Mutations in a minibinder against a Rap1a immunity protein

The target is a Rap1a immunity protein domain-containing protein from Pseudomonadota, or possibly one domain of it: MRIALLAAAATLTATAHALPPDQYRIRNAGDLVKVCSVPASDPDHATALAFCHGVLAGAYGYYDASTQPADRFVCVPDPSPKRSQVASDFVAWANARPQLMNAGAIDTLFRFAGETFPCRK

The starting design is a minibinder of 82 residues: GPPTAAERSEMRRVRDEQVARLRELGRRYRRPREKVREMVADFVDEVAEDLRDYPTVEEVAAYGTAILEIVAELGDRARRRR

The site is mostly helical. The binder's third helix lies along the target's Ala50, Phe51, Gly54, Val55, Ala57 and Gly58 and reaches its Tyr62 and Ile106. Salt bridges join binder Lys35, Asp50 and Arg77 to target Asp64, Arg83 and Asp107, respectively.

All structures and outcomes here are computed predictions, not measurements. Each trial mutates the baseline, meaning the best design so far.

Trial 1. A66Y and A78F enlarge two alanines in the binder's third helix. Ala66 rests on target Phe51, Gly54 and Val55, while Ala78 grazes target Tyr62. Can you tell me whether this variant binds less or more avidly than the baseline? Result: Far less avidly, by prediction. No reliable binding arrangement emerges. Tyrosine may be too large for position 66, though neither mutation is tested alone.

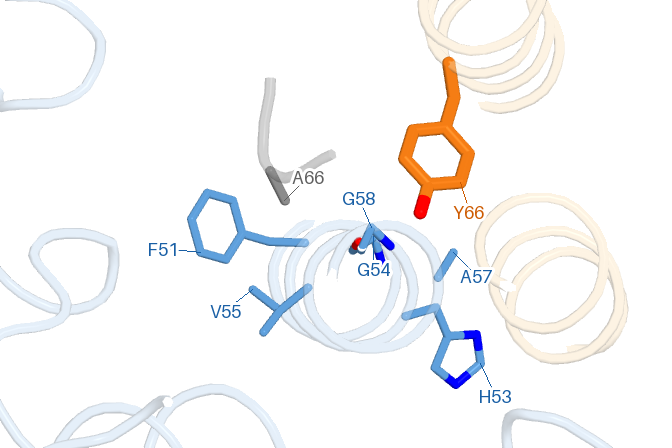
A66Y near target Phe51, Gly54 and Val55, with the old side chain gray, the new one orange and target residues blue. The close-ups each come from a single predicted structure, whose polar contacts are dashed; the description keeps to bonds found in a majority of the models.

Trial 2. Binder Asp50, in the second helix, pairs with target Arg83 and has a backbone hydrogen bond with target His53. Is D50Y, together with A66L at the alanine facing target Gly54, expected to enhance or reduce affinity? Result: Expected to reduce it sharply. The binder's placement becomes uncertain. Crowding by leucine is plausible, but the tyrosine may contribute.

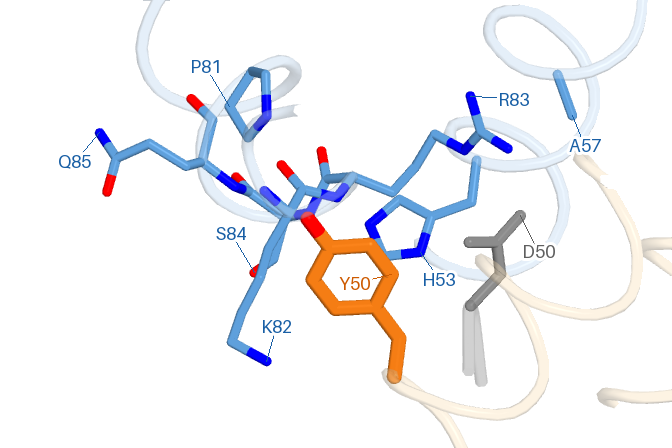
D50Y overlaid on the baseline's pose, near target His53, Ala57 and Arg83.

Trial 3. R52V replaces a second-helix arginine that only brushes target Ala46. Could you say whether the binder now attaches better? Result: No, about as before in the prediction. Val52 makes no lasting contact. Binder Asp50 also loses its salt bridge to target Arg83, which suggests that this pair is dispensable.

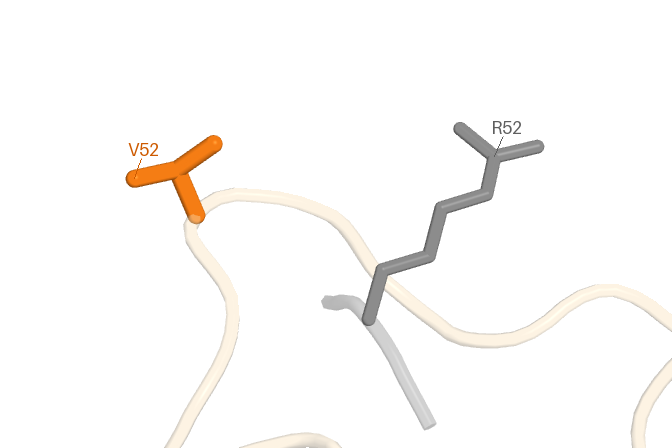
R52V, with no target residue near enough to draw.

Trial 4. E59Y and L74F put rings toward opposite ends of the third helix, where Glu59 touches target Ala46 and Ala50, and Leu74 touches target Tyr62 and Ile106. Does this variant bind less or more avidly? Result: It is predicted to bind much less avidly. No dependable complex appears. Either ring could keep the helix from seating.

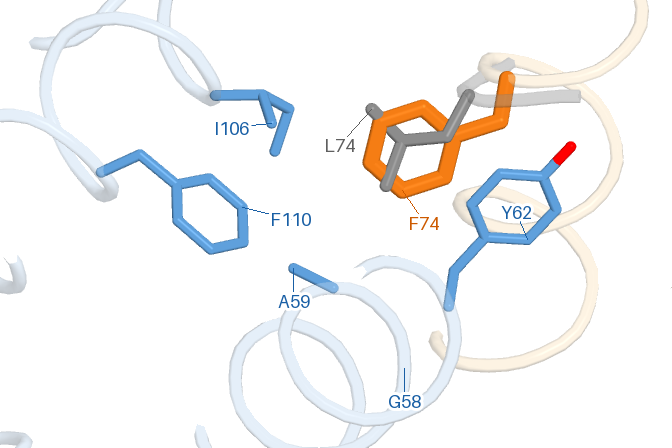
L74F among target Ala59, Tyr62, Ile106 and Phe110.

Trial 5. A66K changes only the alanine lying against target Phe51, Gly54 and Val55. Should we expect it to enhance or reduce affinity? Result: A large reduction is expected. The binder finds no convincing position, probably because a long, charged side chain has neither room nor a partner in this nonpolar spot.

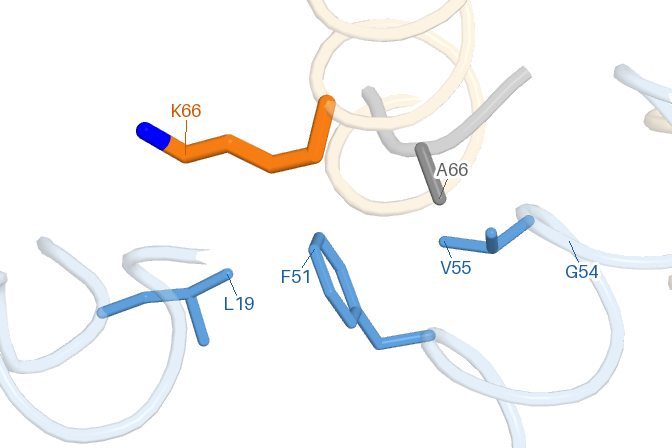
A66K beside target Leu19, Phe51, Gly54 and Val55.

Trial 6. One helical turn along, I70Y replaces an isoleucine nestled against target Val55, Gly58, Ala59 and Ile106. Would you say the binder attaches better than before? Result: No, it is modelled as attaching far less well. Its contacts cannot be assigned with confidence. The ring seems hard to accommodate in this particular baseline.

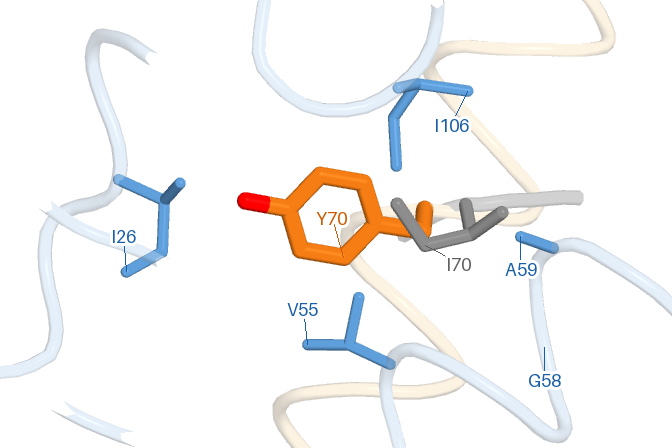
I70Y among target Val55, Gly58, Ala59 and Ile106.

Trial 7. I67V trims one carbon from a third-helix residue touching target Gly54, Ala57 and Gly58. May I ask whether the variant binds less or more avidly? Result: More avidly, as computed, and I67V enters the baseline. Val67 keeps only target Gly54, and the binder shifts. Its Met39, Phe43 and Tyr54 reach target Ala65, Gly61 and Ala50, respectively, while some contacts lapse, including that of binder Leu51 with target Ala50. A shorter side chain may let the helices settle better on this glycine-rich face.

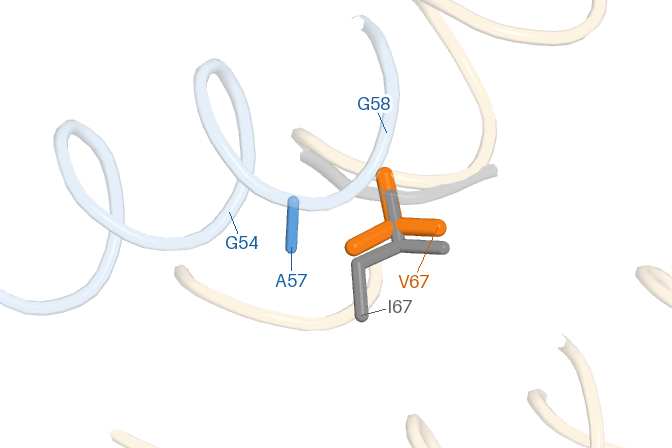
I67V opposite target Gly54, Ala57 and Gly58.

Trial 8. V14L in the first helix and T65G in the third alter residues with no regular target contact. Is the pair expected to be affinity-enhancing or affinity-reducing? Result: Expected to be neither. The replacements also make no persistent contact, and the helix apparently tolerates glycine's flexibility here.

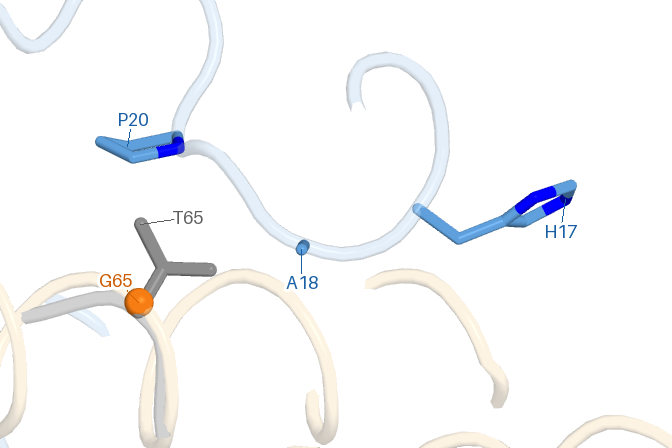
T65G near target His17, Ala18 and Pro20.

Trial 9. Y63M is combined with I70Y. Binder Tyr63 lies across target Ala50, His53, Gly54 and Ala57 and hydrogen-bonds to target Arg83, while binder Ile70 still covers the patch around target Val55. Does the binder attach better afterward? Result: No, predicted attachment is far poorer. No trustworthy arrangement is found. Losing the broad ring of Tyr63 may be costly, but its effect cannot be separated from that of I70Y.

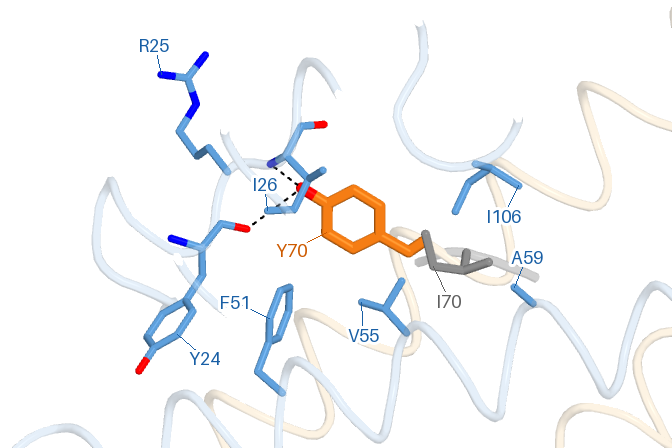
I70Y with target Ile26, Phe51, Val55, Ala59 and Ile106.

Trial 10. D53F makes a second-helix aspartate aromatic, at a position with no hold on the target. Will the variant bind less or more avidly than the baseline? Result: About equally avidly, by prediction. Phe53 does not engage the target either, so its hydrophobic surface presumably goes unused.

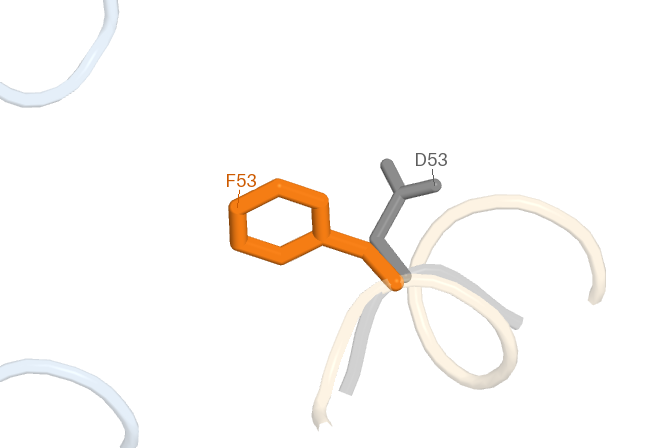
D53F, with no target residue within drawing distance.

Trial 11. R79E reverses a charge near the end of the third helix, where the arginine has no stable target partner. Could you kindly say whether attachment improves? Result: No, it is computed to be much as before. Glu79 also lacks a partner, which probably explains the indifference.

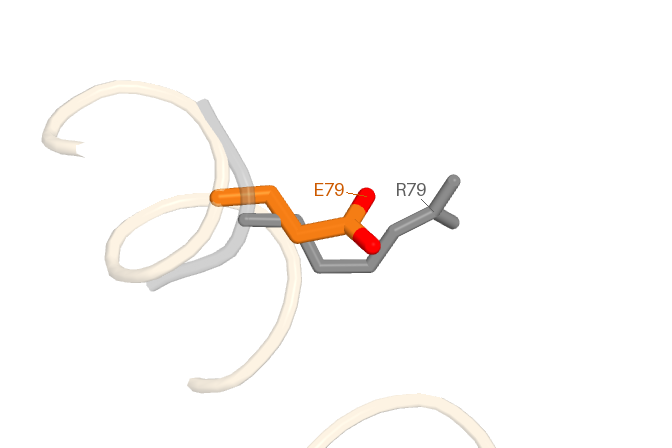
R79E, shown on the binder alone.

Trial 12. F43H replaces a second-helix ring resting on target Ala57 and Gly61, and E69P replaces a third-helix glutamate that skims target Phe51. Do you expect enhanced or reduced affinity? Result: Greatly reduced affinity is expected. The complex is no longer well defined. Proline could disrupt the main binding helix, and histidine is more polar than the ring it replaces, so either could be responsible.

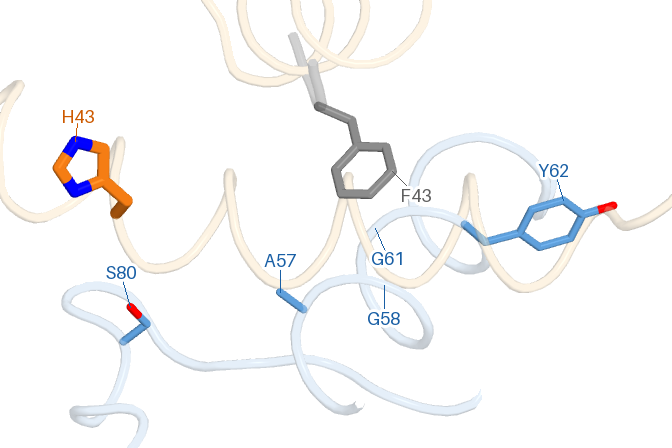
F43H overlaid on the baseline's pose, near target Ala57, Gly58 and Gly61.

Trial 13. G75P changes a third-helix glycine in faint contact with target Tyr62. Does the binder attach better than before? Result: No, far less well in the prediction. Pro75 does lean on target Tyr62, but binder Glu73 loses target Ile106. Proline cannot donate a backbone hydrogen bond, so distortion of the helix probably outweighs the added contact.

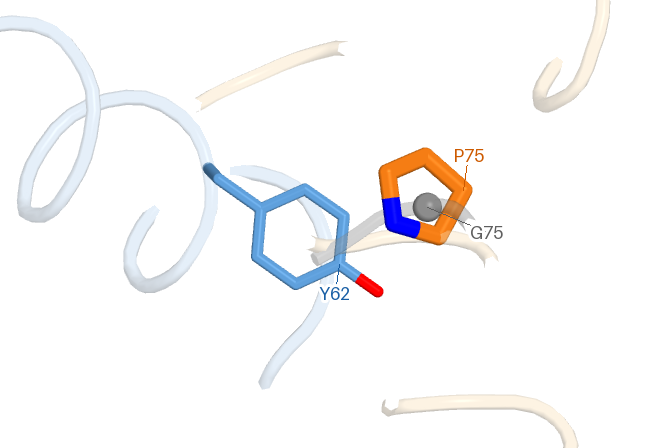
G75P next to target Tyr62.

Trial 14. A66R puts arginine in place of the alanine facing target Phe51, Gly54 and Val55. Can you tell me whether binding becomes less or more avid? Result: Far less avid, as modelled, with no credible placement of the binder. Tyrosine, leucine, lysine and arginine here all accompany steep losses, the latter two as single mutations. The likely common cause is size.

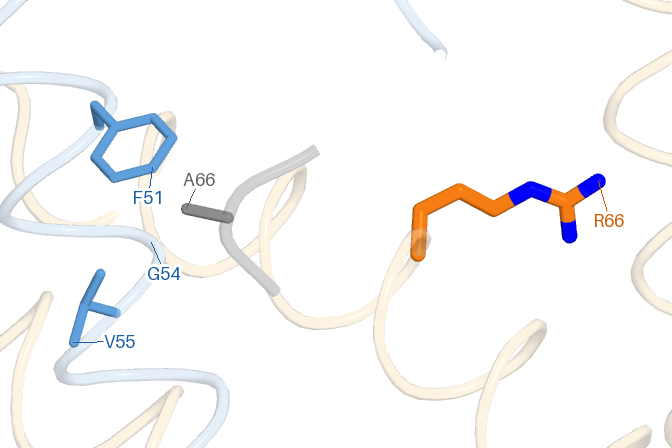
A66R overlaid on the baseline's pose, with target Phe51, Gly54 and Val55.

Trial 15. R31L replaces a loop arginine with no consistent target contact, and D50L removes the aspartate paired with target Arg83. Are they expected to enhance or reduce affinity? Result: Expected to enhance it greatly, and both join the baseline. Leu31 settles against target Tyr62 and Ala65, while Leu50 has no firm contact. The binder shifts, its Lys35 bridging to target Asp64, and gives up the contacts gained in trial 7. A new hydrophobic anchor in the loop is a plausible reason, although the two mutations are not tested separately.

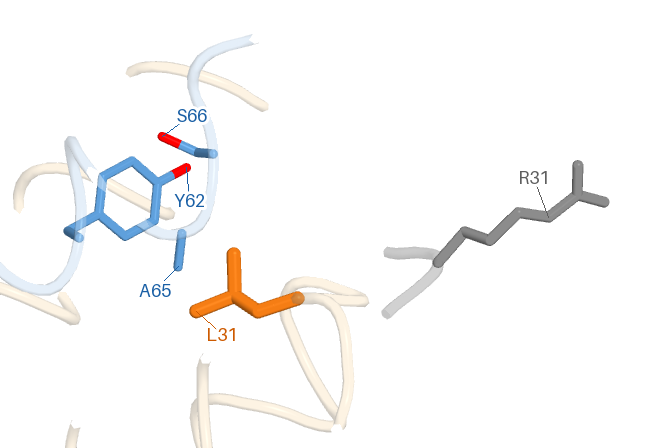
R31L beside target Tyr62, Ala65 and Ser66.

Trial 16. L31I swaps that loop leucine, on target Tyr62 and Ala65, for its isomer. Would you say the binder attaches better? Result: No, predicted attachment is about the same. Ile31 keeps target Tyr62, binder Met39 moves onto target Ala65, and binder Lys35 loses its salt bridge. These exchanges may roughly cancel, and leucine stays.

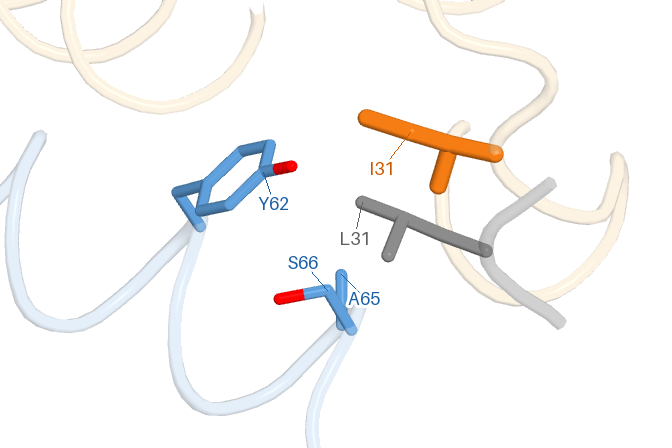
L31I beside target Tyr62, Ala65 and Ser66.

Trial 17. V57P alters a residue early in the third helix with no settled target contact, and I70T shrinks the isoleucine on target Val55, Gly58, Ala59 and Ile106. Is binding less or more avid? Result: About equally avid, as computed, so neither is kept. Pro57 stays unengaged, Thr70 holds only target Gly58 and Ala59, and binder Glu73 loses target Ile106. Helices often tolerate proline near their start, but the contacts do not explain why the thinner packing costs so little.

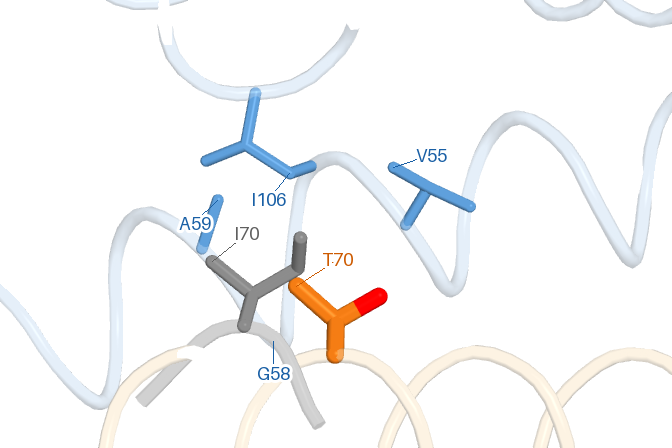
I70T among target Val55, Gly58, Ala59 and Ile106.

Trial 18. K35R changes the second-helix lysine that pairs with target Asp64, touches target Ala65 and lies near target Arg72. Is it expected to be enhancing or reducing? Result: Expected to be neither, and lysine stays. Arg35 keeps the salt bridge, the alanine contact and the nearby like charge, so either positive residue appears to serve.

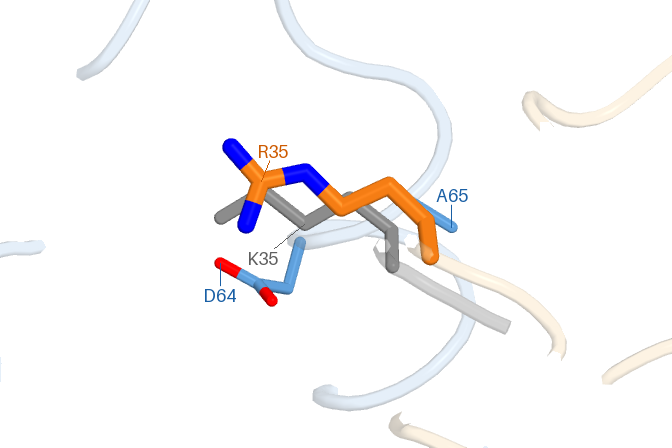
K35R with target Asp64 and Ala65.

Trial 19. E59V replaces a third-helix glutamate touching target Ala46, and I70Y replaces the isoleucine on target Val55, Gly58, Ala59 and Ile106. Could you say whether the binder attaches better than before? Result: Yes, it is predicted to attach better, and both are kept. Val59 retains target Ala46, and Tyr70 lies on target Val55, Gly58 and Ile106. Binder Tyr29 gains target Tyr62, binder Asp42 bridges to target Arg83, and binder Glu46 hydrogen-bonds to target His53. Binder Ala62 and Val71 lose target Phe51 and Tyr62, respectively. Since I70Y fares badly in trials 6 and 9, its fit probably depends on E59V, on the mutations already carried forward, or on both.

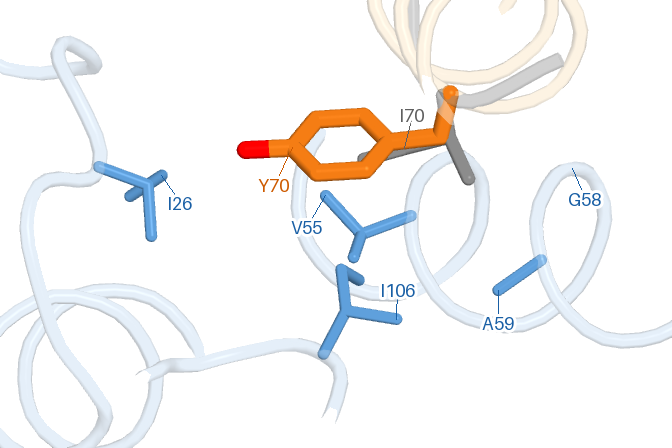
I70Y with target Ile26, Val55, Gly58, Ala59 and Ile106.

The best design overall carries R31L, D50L, E59V, I67V and I70Y, and is predicted to bind far better than the start, with a confidently modelled interface: GPPTAAERSEMRRVRDEQVARLRELGRRYRLPREKVREMVADFVDEVAELLRDYPTVEVVAAYGTAVLEYVAELGDRARRRR

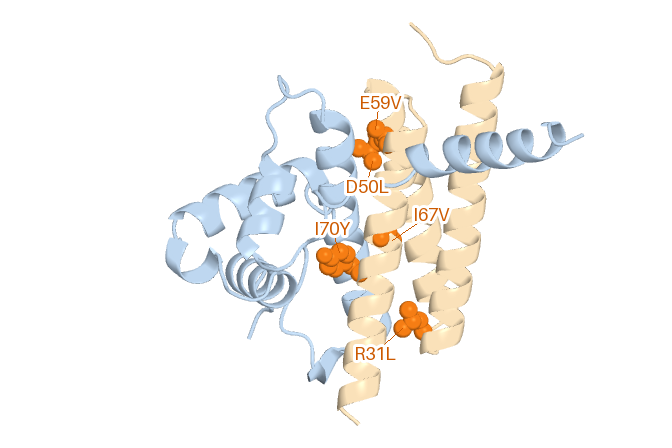
The whole final complex, with the target pale blue, the binder pale orange and side chains that differ from the start as orange spheres.

What, then, does this target want? The predictions favor an unbroken helix with small side chains facing target Gly54: alanine at binder position 66, and valine over isoleucine at 67. Larger residues flank them, with binder Tyr63 over target Ala50 and His53, and binder Leu74 against target Tyr62, Ile106 and Phe110. Binder position 70 accepts isoleucine, tolerates threonine in the pairing tried, and takes tyrosine only in a suitable background.

Around this core, the favored designs place leucine or isoleucine at binder position 31 against target Tyr62, and a positive residue at 35 near target Asp64. In the best design, binder Arg77 pairs with target Asp107, and binder Asp42 and Glu46 pair with target Arg83, with no acid needed at binder position 50.

The predictions argue against bulky or charged side chains at binder position 66 and proline at 75. Proline at 69, histidine at 43, methionine at 63 and rings at 59 or 74 are also suspect, though each is seen only alongside another mutation. Mutations that leave a side chain out of touch with the target, as at binder positions 14, 53 and 79, make little predicted difference.